# A helical minibinder against a pentatricopeptide repeat protein: what each mutation does at the interface

Target, a pentatricopeptide repeat-containing protein from rosids, possibly one domain of it: MIDGMCKAGKLDNAVEFWKEMVGKGLKPDKKACCALVIWLCQGGKVDLAYELVIEVIKGGDVEFSSLLFNALINGFCKMRRIDKAQAIKSFMTKNGCQPDLVTYNILLNYCCNELMLEEAEKLMKKMERNGMGPDVYSYNQMIKGLCNADRLDKAYFLMVNKMEPNGLTDAVSYNTIIKAFCKGGHVRKAYKLFEEMV

Starting binder, a minibinder of 88 residues: GEAEQRRRVERRIAANRRLLASAAGLSPEERRRLREIFRRIDRSRVRRTFRRRFGTEPDSPEGAALLNRLLAVIDDFLESEARRDPDS

Structure prediction before any mutation:
């Protein structure tokens, strides 16, 4: 029912149906809840998706997967509301759902794109401490962020000292760094940096 | 020790060769800028900093061999570029 309304572009009808079910004390189907939340996030109505989820959880006895929480976190990141995204990460833990590699990669991508590199480094360290080990995607986002912040030395040494020994490089890794070397700016700075890195 | 120092240099050589192999995907302007950067690299400066960076004497037989392999990365790239664009 709700999934069909979402596919038909009738999100308002789906939300109204959901509210009616919850108001009558009915527990929405988990798959339908996830579908509605994902469609609302894609449509830019992330605050509404969050409110609906909170109401169901307050009613008790419903546990959601990381898929639903990650959709909310990504939605708030796209709205540039990192404070909300972090609050949802904390909330998912309280509701029996541990943040996973996708959770951290969403937050990492946001931090790197916004050049919040100290926060990105803290996330990387937290991933390592929690035994999740950053993957190739994680490192490539960090490389991109460092290059865009004119920290090419750190990007290069991250690749050589952490990524290469662990088999975590790919074509994106190398292309990102080589293009950063070729970007506009002072040639004197670039060749001196390469002399020190070689 | 000495084996660890050799591995550090060899790892750096391999990483640099892989990095420069990705230059094939660069635009002509990007490649021109990369060639300019590599032509300006001061090999004497690379030699002077080699011990500090890798812990191996550049004048010893093994250190000299490792340094030459490191510098060959630059030479191989410029030679490859010259074949692709004789005007460069």
């Amino acid at each position: 029912m709700i999934d069909g309304m979402c596919k038909a572009g009738k999100l308002d009808n789906a939300v109204e149906f959901w509210k009616e079910m919850v108001g009558k004390g009915l527990k929405p189907d988990k798959k339908a809840c996830c579908a509605l939340v994902i469609w609302l996030c894609q449509g830019g109505k992330v605050d509404l998706a969050y409110e609906l989820v909170i109401e169901v959880i307050k009613g008790g006895d419903v546990e959601f997967s990381s898929l639903l929480f990650n959709a909310l976190i990504n939605g708030f990141c796209k709205m540039r509301r990192i404070d909300k995204a972090q609050a949802i990460k904390s909330f998912m833990t309280k509701n029996g759902c541990q943040p996973d590699l996708v959770t951290y990669n969403i937050l990492l991508n946001y931090c790197c794109n916004e050049l919040m590199l100290e926060e990105a480094e803290k996330l990387m360290k937290k991933m390592e401490r929690n035994g999740m080990g950053p993957d190739v995607y994680s490192y490539n986002q960090m490389i991109k962020g460092l290059c865009n912040a004119d920290r090419l030395d750190k990007a290069y040494f991250l690749m050589v000292n952490k990524m290469e020994p662990n088999g975590l490089t790919d074509a994106v890794s190398y292309n990102t760094i080589i293009k950063a070397f070729c970007k506009g700016g002072h040639v004197r700075k670039a060749y001196k940096l390469f002399e020190e890195m070689v | 020790g000495e084996a660890e120092q050799r591995r550090r240099v060899e790892r750096r050589i391999a990483a640099n060769r892989r990095l420069l192999a990705s230059a094939a995907g660069l635009s002509p302007e990007e490649r021109r800028r990369l060639r300019e950067i590599f032509r300006r690299i001061d090999r004497s400066r690379v030699r002077r900093t080699f011990r500090r960076r890798f812990g191996t004497e550049p004048d010893s037989p093994e250190g000299a061999a490792l340094l030459n392999r490191l510098l060959a990365v630059i030479d191989d790239f410029l030679e490859s570029e010259a074949r692709r664009d004789p005007d460069s």

## The site and the starting interface

Pentatricopeptide repeat proteins are built from repeated helical pairs, and many of them bind RNA. The binder sits against helices and loops in the later part of the target chain. Tyr174, Ile177, Ile178, Phe181 and Cys182 offer a largely nonpolar surface; Val187, Ala190, Tyr191 and Phe194 offer another. Around them lie charged residues: Glu164, Lys179, Lys183, Lys192, Glu195 and Glu196. The loop residues Met197 and Val198 add nonpolar side chains and exposed backbone.

In the starting binder, helix 1 runs past Tyr156, Glu164 and Tyr174, with Leu19 among the target's nonpolar residues. Helix 2 covers Cys182, Val187 and Tyr191, while helix 3 faces Glu195, Glu196 and Val198. Helix 4 adds a contact with Val198.

No structure or outcome here was measured: a structure prediction model supplied the complexes, and the effect of each mutation is inferred from how well it expects the two chains to fit together. Each candidate is compared with the baseline, the best design up to that point.

## p.Leu19Asn

The first candidate changes Leu19, in the middle of binder helix 1, to asparagine. The mutation is predicted to be strongly deleterious, so the starting design remains the baseline. In that design, Leu19 packs against the target's Tyr156, Tyr174, Ile177 and Ile178. With Asn19 the model can no longer place the binder with confidence, so there are no new contacts to read. The likely reason is polarity: an amide is a poor substitute for an aliphatic side chain among these mostly nonpolar neighbors.

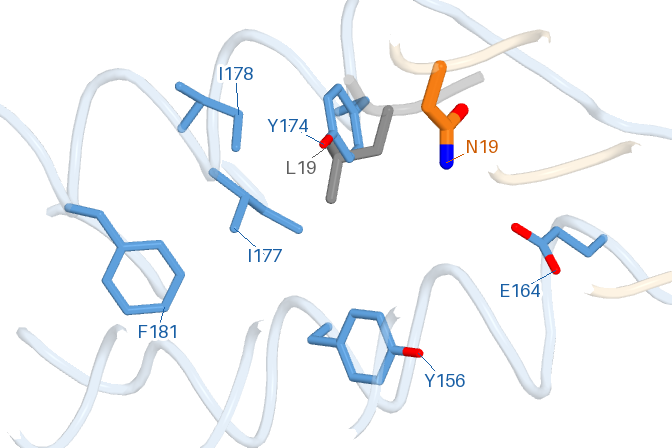
Close-up of p.Leu19Asn, with the old side chain in gray, the new one in orange and target residues Tyr156, Glu164, Tyr174, Ile177, Ile178 and Phe181 in blue. The close-ups each come from a single predicted structure, whose polar contacts are dashed; some don't hold up in repeat predictions, and the text doesn't count them.

## p.Leu19Phe, p.Leu34Ala and p.Asp42Asn

This candidate combines p.Leu19Phe in helix 1, p.Leu34Ala in helix 2 and p.Asp42Asn in the loop after helix 2. It is expected to be a far weaker binder, and the baseline stays as it was. Before the change, Leu19 has the contacts described above, Leu34 packs against the target's Ile178 and Cys182, and the backbone of Asp42 hydrogen-bonds to Glu195. Afterward the binding pose is too uncertain to interpret at any of the three positions. Alanine's smaller side chain probably gives up nonpolar contact at position 34, but the candidate cannot show which mutation does the damage.

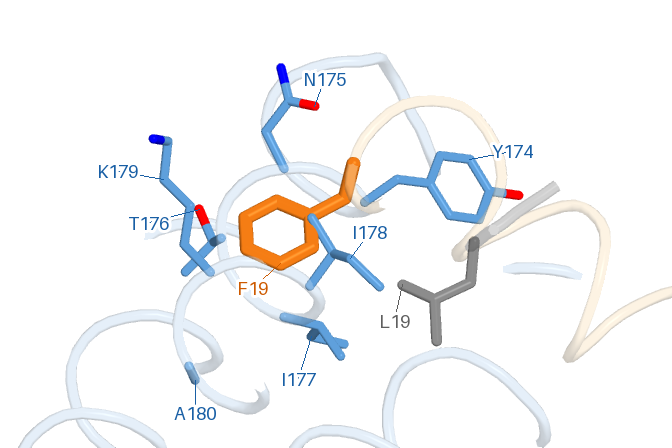
Close-up of p.Leu19Phe, laid onto the earlier design's pose, with target residues Tyr174, Asn175, Thr176, Ile177, Ile178, Lys179 and Ala180.

## p.Thr49Ile

Here Thr49, in binder helix 3, becomes isoleucine. Predicted binding is improved, and the mutation is carried into the new baseline. Thr49 has no steady contact with the target, whereas Ile49 packs against Glu195 and Val198. A larger, more nonpolar side chain plausibly makes better use of the surface near Val198. Other contacts shift as well: Arg8 gains a hydrogen bond to the backbone of Val198, and Arg12 exchanges one to the backbone of Met197 for a salt bridge with Glu196.

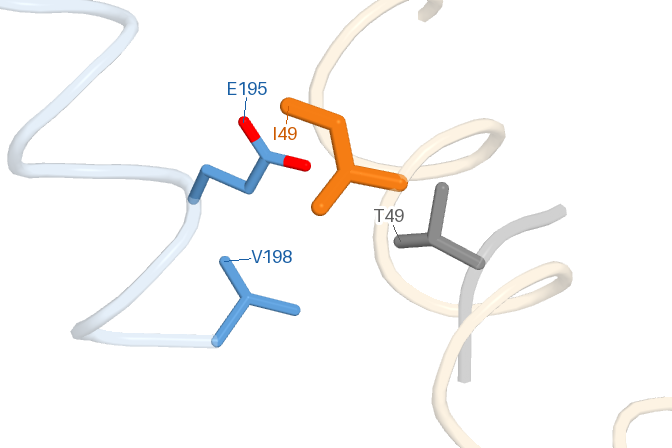
Close-up of p.Thr49Ile with target residues Glu195 and Val198.

## p.Gln5Phe, p.Ala15Phe and p.Asn16His

All three mutations lie in helix 1: p.Gln5Phe near its start, and p.Ala15Phe and p.Asn16His side by side further along. Together they are predicted to be beneficial, and all three enter the baseline. Ala15 makes only marginal contact with the target, while Phe15 packs against Tyr156, Met159, Val160, Glu164 and Tyr174. His16 keeps the hydrogen bond to Tyr156 that Asn16 makes and adds packing against Tyr156 and Phe194, but the hydrogen bond to the backbone of Met197 is gone. Position 5 has no steady target contact before or after. The broad new contact of Phe15 is the most visible change, and its size and aromaticity may help, but the gain belongs to the set because no mutation was tried alone.

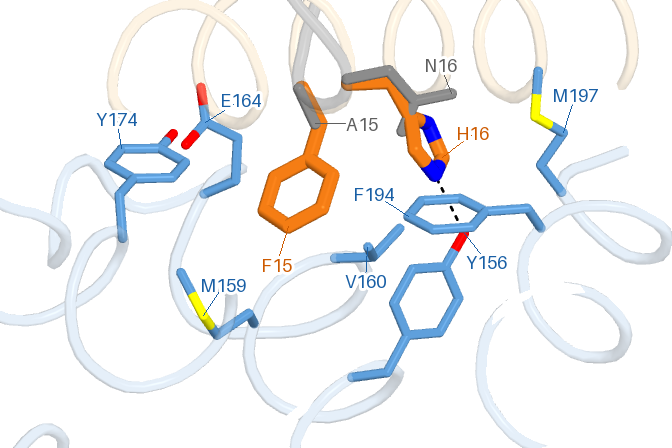
Close-up of p.Ala15Phe and p.Asn16His with target residues Tyr156, Met159, Val160, Glu164, Tyr174, Phe194 and Met197.

## p.Gly63Asn

Gly63 sits in binder helix 4, and this candidate replaces it with asparagine. Predicted binding is essentially unchanged, and the baseline keeps glycine. Neither residue has a steady contact with the target, which fits the flat result. Elsewhere, Phe5 picks up packing against Val198 and Arg12 loses a hydrogen bond to Asn161, with no clear net effect.

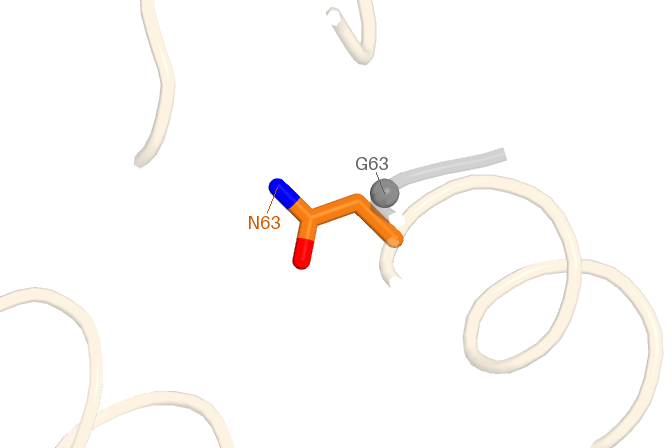
Close-up of p.Gly63Asn, where no target residue is close enough to be drawn.

## p.Arg45Lys

At position 45, in helix 3, arginine is exchanged for lysine. The mutation is predicted to be neutral and is not carried forward. Arg45 forms salt bridges with the target's Glu195 and Glu196, though it also lies near the like-charged Lys192. Lys45 keeps the bridge to Glu195 and packs against that residue, but loses the one to Glu196. Retaining the positive charge beside an acidic patch probably accounts for the small effect.

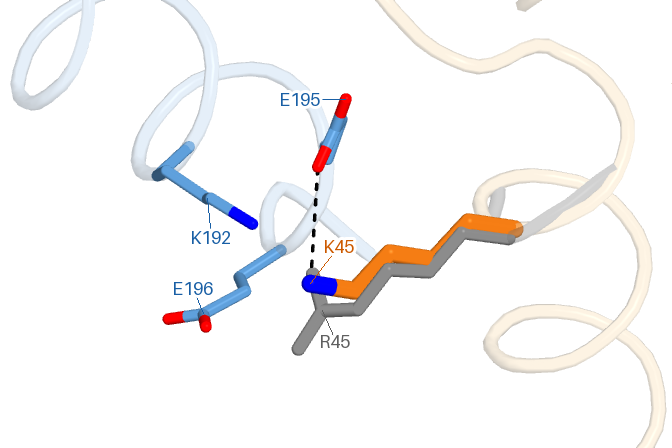
Close-up of p.Arg45Lys with target residues Lys192, Glu195 and Glu196.

## p.Leu19Trp, p.Leu26Gln and p.Arg45Asp

Three separate regions change in this candidate: p.Leu19Trp in helix 1, p.Leu26Gln in the loop that follows it and p.Arg45Asp in helix 3. It is expected to be a much weaker binder, so the baseline does not move. In the baseline, Leu19 packs against Tyr174, Ile178 and Phe194, Leu26 against Ile178 and Lys179, and Arg45 bridges to Glu195 and Glu196. None of these contacts can be traced afterward, because the model has no clear placement for the binder. Aspartate would put a negative charge beside two glutamates, a likely source of repulsion, yet the separate contributions remain unresolved.

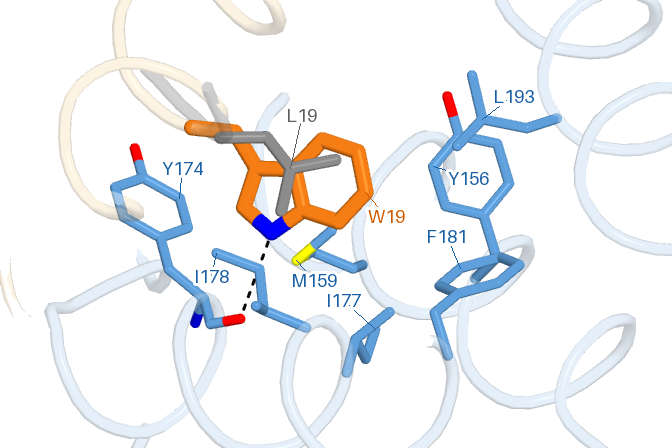
Close-up of p.Leu19Trp with target residues Tyr156, Met159, Tyr174, Ile177, Ile178, Phe181 and Leu193.

## p.Phe5Ile, p.Arg33Ile and p.Glu36Lys

This candidate pairs p.Phe5Ile in helix 1 with p.Arg33Ile and p.Glu36Lys in helix 2. Predicted binding is about the same, and none of the mutations is kept. Position 5 again lacks a steady target contact. Arg33 hydrogen-bonds to the backbone of Cys182 and packs against Cys182 and Lys183; Ile33 retains only the packing against Cys182. Glu36 packs against Val187, but Lys36 has no steady contact. The contacts alone would suggest a loss, and they do not explain why the overall prediction holds steady.

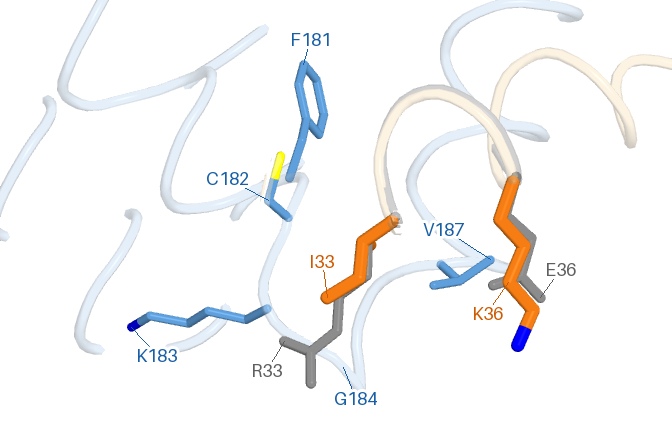
Close-up of p.Arg33Ile and p.Glu36Lys with target residues Phe181, Cys182, Lys183, Gly184 and Val187.

## p.Leu19Met

Position 19 in helix 1 now changes from leucine to methionine, with no other mutation. The change is predicted to be neutral, and leucine stays in the baseline. Leu19 packs against Tyr174, Ile178 and Phe194. Met19 keeps Ile178 and Phe194, gives up Tyr174, and reaches Ile177 and Phe181. Both side chains are nonpolar and flexible, which probably lets one stand in for the other.

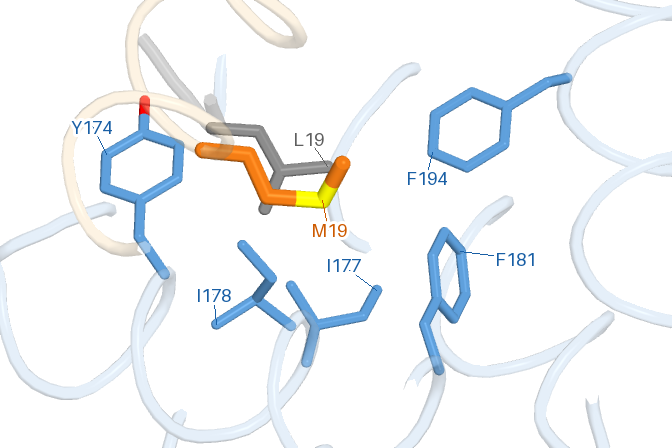
Close-up of p.Leu19Met with target residues Tyr174, Ile177, Ile178, Phe181 and Phe194.

## p.Arg12Phe

Arg12 faces the target from helix 1, and here it becomes phenylalanine. The candidate is expected to be a far weaker binder, leaving the baseline intact. Arg12 packs against Val160 and Met197 and hydrogen-bonds to Asn161 and to the backbone of Met197. Phe12 still packs against Met197 and gains Phe194, but it has neither hydrogen bond. Phenylalanine's side chain cannot form such bonds, so lost polar contact is a reasonable explanation for the large drop.

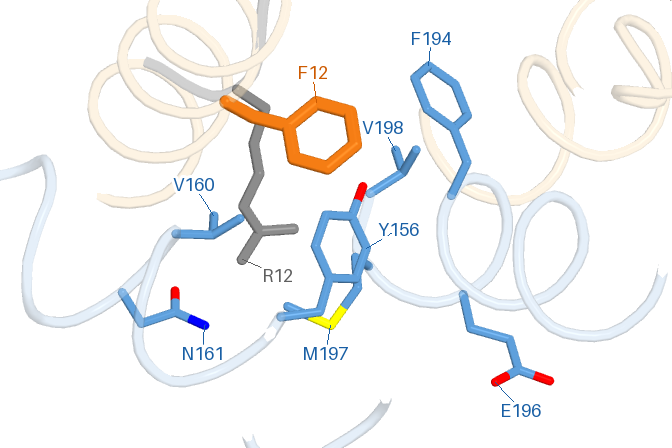
Close-up of p.Arg12Phe with target residues Tyr156, Val160, Asn161, Phe194, Glu196, Met197 and Val198.

## p.Phe38Leu

In helix 2, Phe38 is replaced by leucine. Predicted binding is improved, and Leu38 joins the baseline. Both residues pack against the target's Phe194, so the direct contact does not explain the gain. Changes appear elsewhere: Phe5 packs against Val198, Arg11 forms a salt bridge with Glu164, and Arg12 gains a hydrogen bond to the backbone of Val198, while Phe15 loses its contact with Tyr156. The smaller side chain may allow a slightly better overall fit, but that is only an inference.

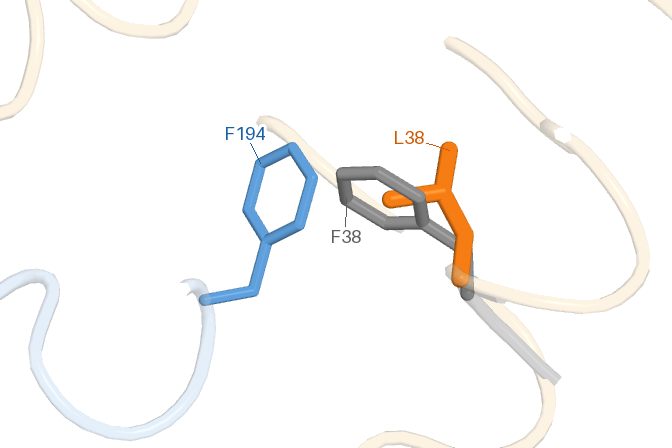
Close-up of p.Phe38Leu with target residue Phe194.

## p.Phe15Tyr

This candidate turns Phe15, in helix 1, into tyrosine, adding a single hydroxyl group. It is expected to be a weaker binder, and phenylalanine is retained. Phe15 packs against Met159, Val160, Glu164 and Tyr174; Tyr15 keeps all four and adds Tyr156. The local packing therefore does not account for the loss. Elsewhere, the salt bridge between Arg11 and Glu164 disappears, as does the packing of Arg45 against Glu195. One possibility is that the added polar group is poorly accommodated among these largely nonpolar contacts.

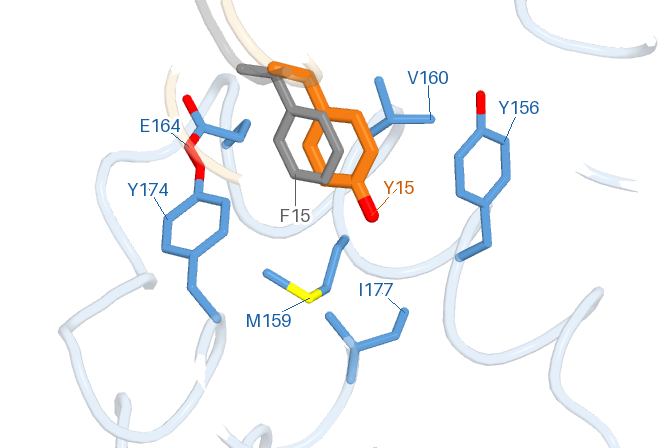
Close-up of p.Phe15Tyr with target residues Tyr156, Met159, Val160, Glu164, Tyr174 and Ile177.

## p.Arg18His

Arg18, also in helix 1, is changed to histidine. The model predicts no meaningful change in binding, and the baseline keeps arginine. Arg18 forms a salt bridge with Glu164 and packs against Tyr174, whereas His18 retains only the packing. Ile74 in helix 4 gains contact with Phe194. The salt bridge appears dispensable in this setting, perhaps because the contact with Tyr174 survives.

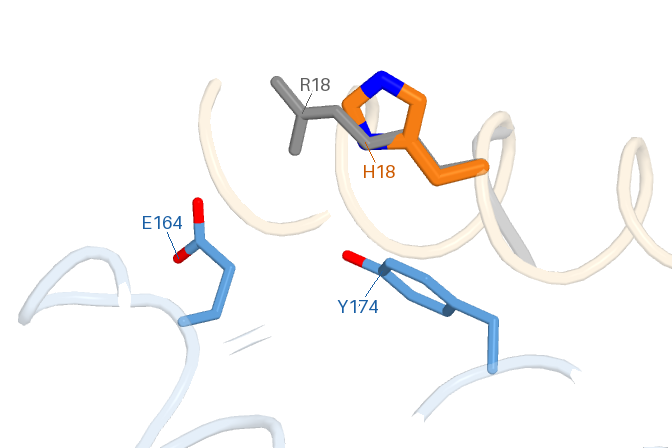
Close-up of p.Arg18His with target residues Glu164 and Tyr174.

## p.Arg12Tyr, p.Arg18Ser and p.Leu19Phe

Three helix 1 positions change at once: p.Arg12Tyr, p.Arg18Ser and p.Leu19Phe. The combination is predicted to be severely deleterious, and the baseline is unchanged. Beforehand, Arg12 hydrogen-bonds to Asn161 and to the backbone of Met197 and Val198, Arg18 pairs with Glu164, and Leu19 packs against Tyr174, Ile178 and Phe194. Afterward the binder has no dependable position on the target. Removing two positive charges may contribute, but the result cannot be assigned to any one mutation.

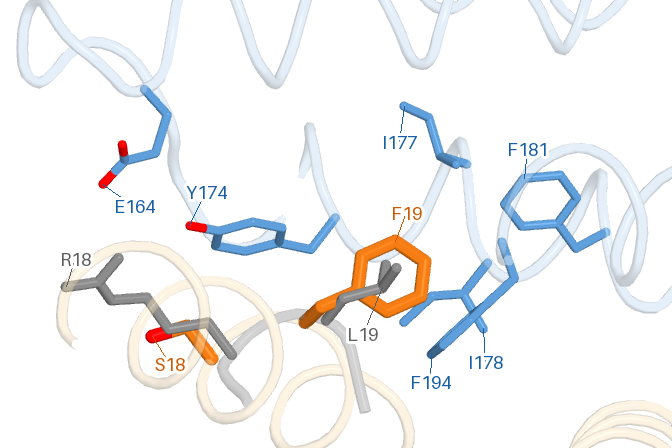
Close-up of p.Leu19Phe and p.Arg18Ser with target residues Glu164, Tyr174, Ile177, Ile178, Phe181 and Phe194.

## p.Arg53Lys

Arg53, in helix 3, becomes lysine in this candidate. Predicted binding is unchanged within the model's resolution, so arginine stays. Both side chains hydrogen-bond to the backbone of Val198, and Lys53 also packs against that residue. Ile41 loses its contact with Tyr191. The shared positive charge and hydrogen-bonding ability probably make the two residues interchangeable here.

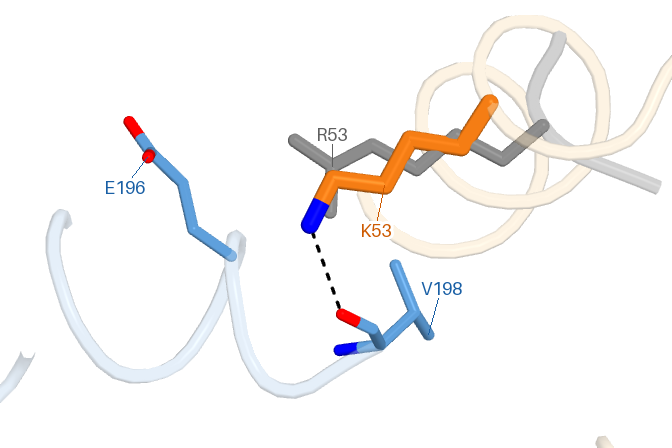
Close-up of p.Arg53Lys with target residues Glu196 and Val198.

## The overall best design

The overall best design carries p.Gln5Phe, p.Ala15Phe, p.Asn16His, p.Phe38Leu and p.Thr49Ile, and is expected to be a much stronger binder than the starting design. The model places it confidently, but whether it binds in reality is unknown.

Final binder: GEAEFRRRVERRIAFHRRLLASAAGLSPEERRRLREILRRIDRSRVRRIFRRRFGTEPDSPEGAALLNRLLAVIDDFLESEARRDPDS

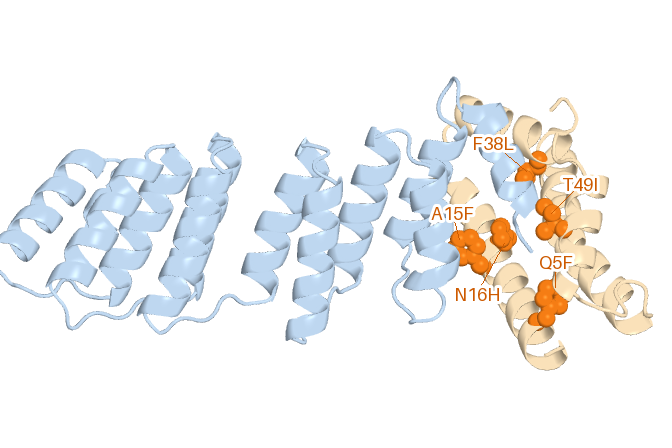
The whole final complex, with the target in pale blue, the binder in pale orange and the side chains that differ from the start as orange spheres.

## What this target wants from a binder

The predictions favor a nonpolar, flexible side chain at position 19, facing Tyr174, Ile178 and Phe194. Leucine and methionine perform alike there, while asparagine alone is strongly unfavorable. Phenylalanine and tryptophan appear only in failed combinations, so they are doubtful rather than excluded.

Position 12 favors arginine, which can hydrogen-bond to Asn161 and the backbone of the Met197 and Val198 loop. Phenylalanine is a poor replacement, and tyrosine remains untested by itself. At position 15, phenylalanine is preferred to tyrosine beside Met159, Val160 and Tyr174; its advantage over alanine is seen only together with the changes at positions 5 and 16.

Isoleucine at position 49 suits the surface near Val198, and leucine at position 38 is favored over phenylalanine opposite Phe194. Positive charge fits positions 45 and 53, where lysine substitutes for arginine without a clear cost. A negative charge at position 45, facing Glu195 and Glu196, looks risky, though it was tried only alongside other changes. Position 18 is more tolerant, since histidine matches arginine.

Overall, the predictions favor nonpolar side chains against the target's nonpolar helix faces and hydrogen-bonding, positively charged ones near its acidic residues and exposed loop backbone. They advise against polar groups at position 19 and against trading Arg12 for a purely nonpolar contact.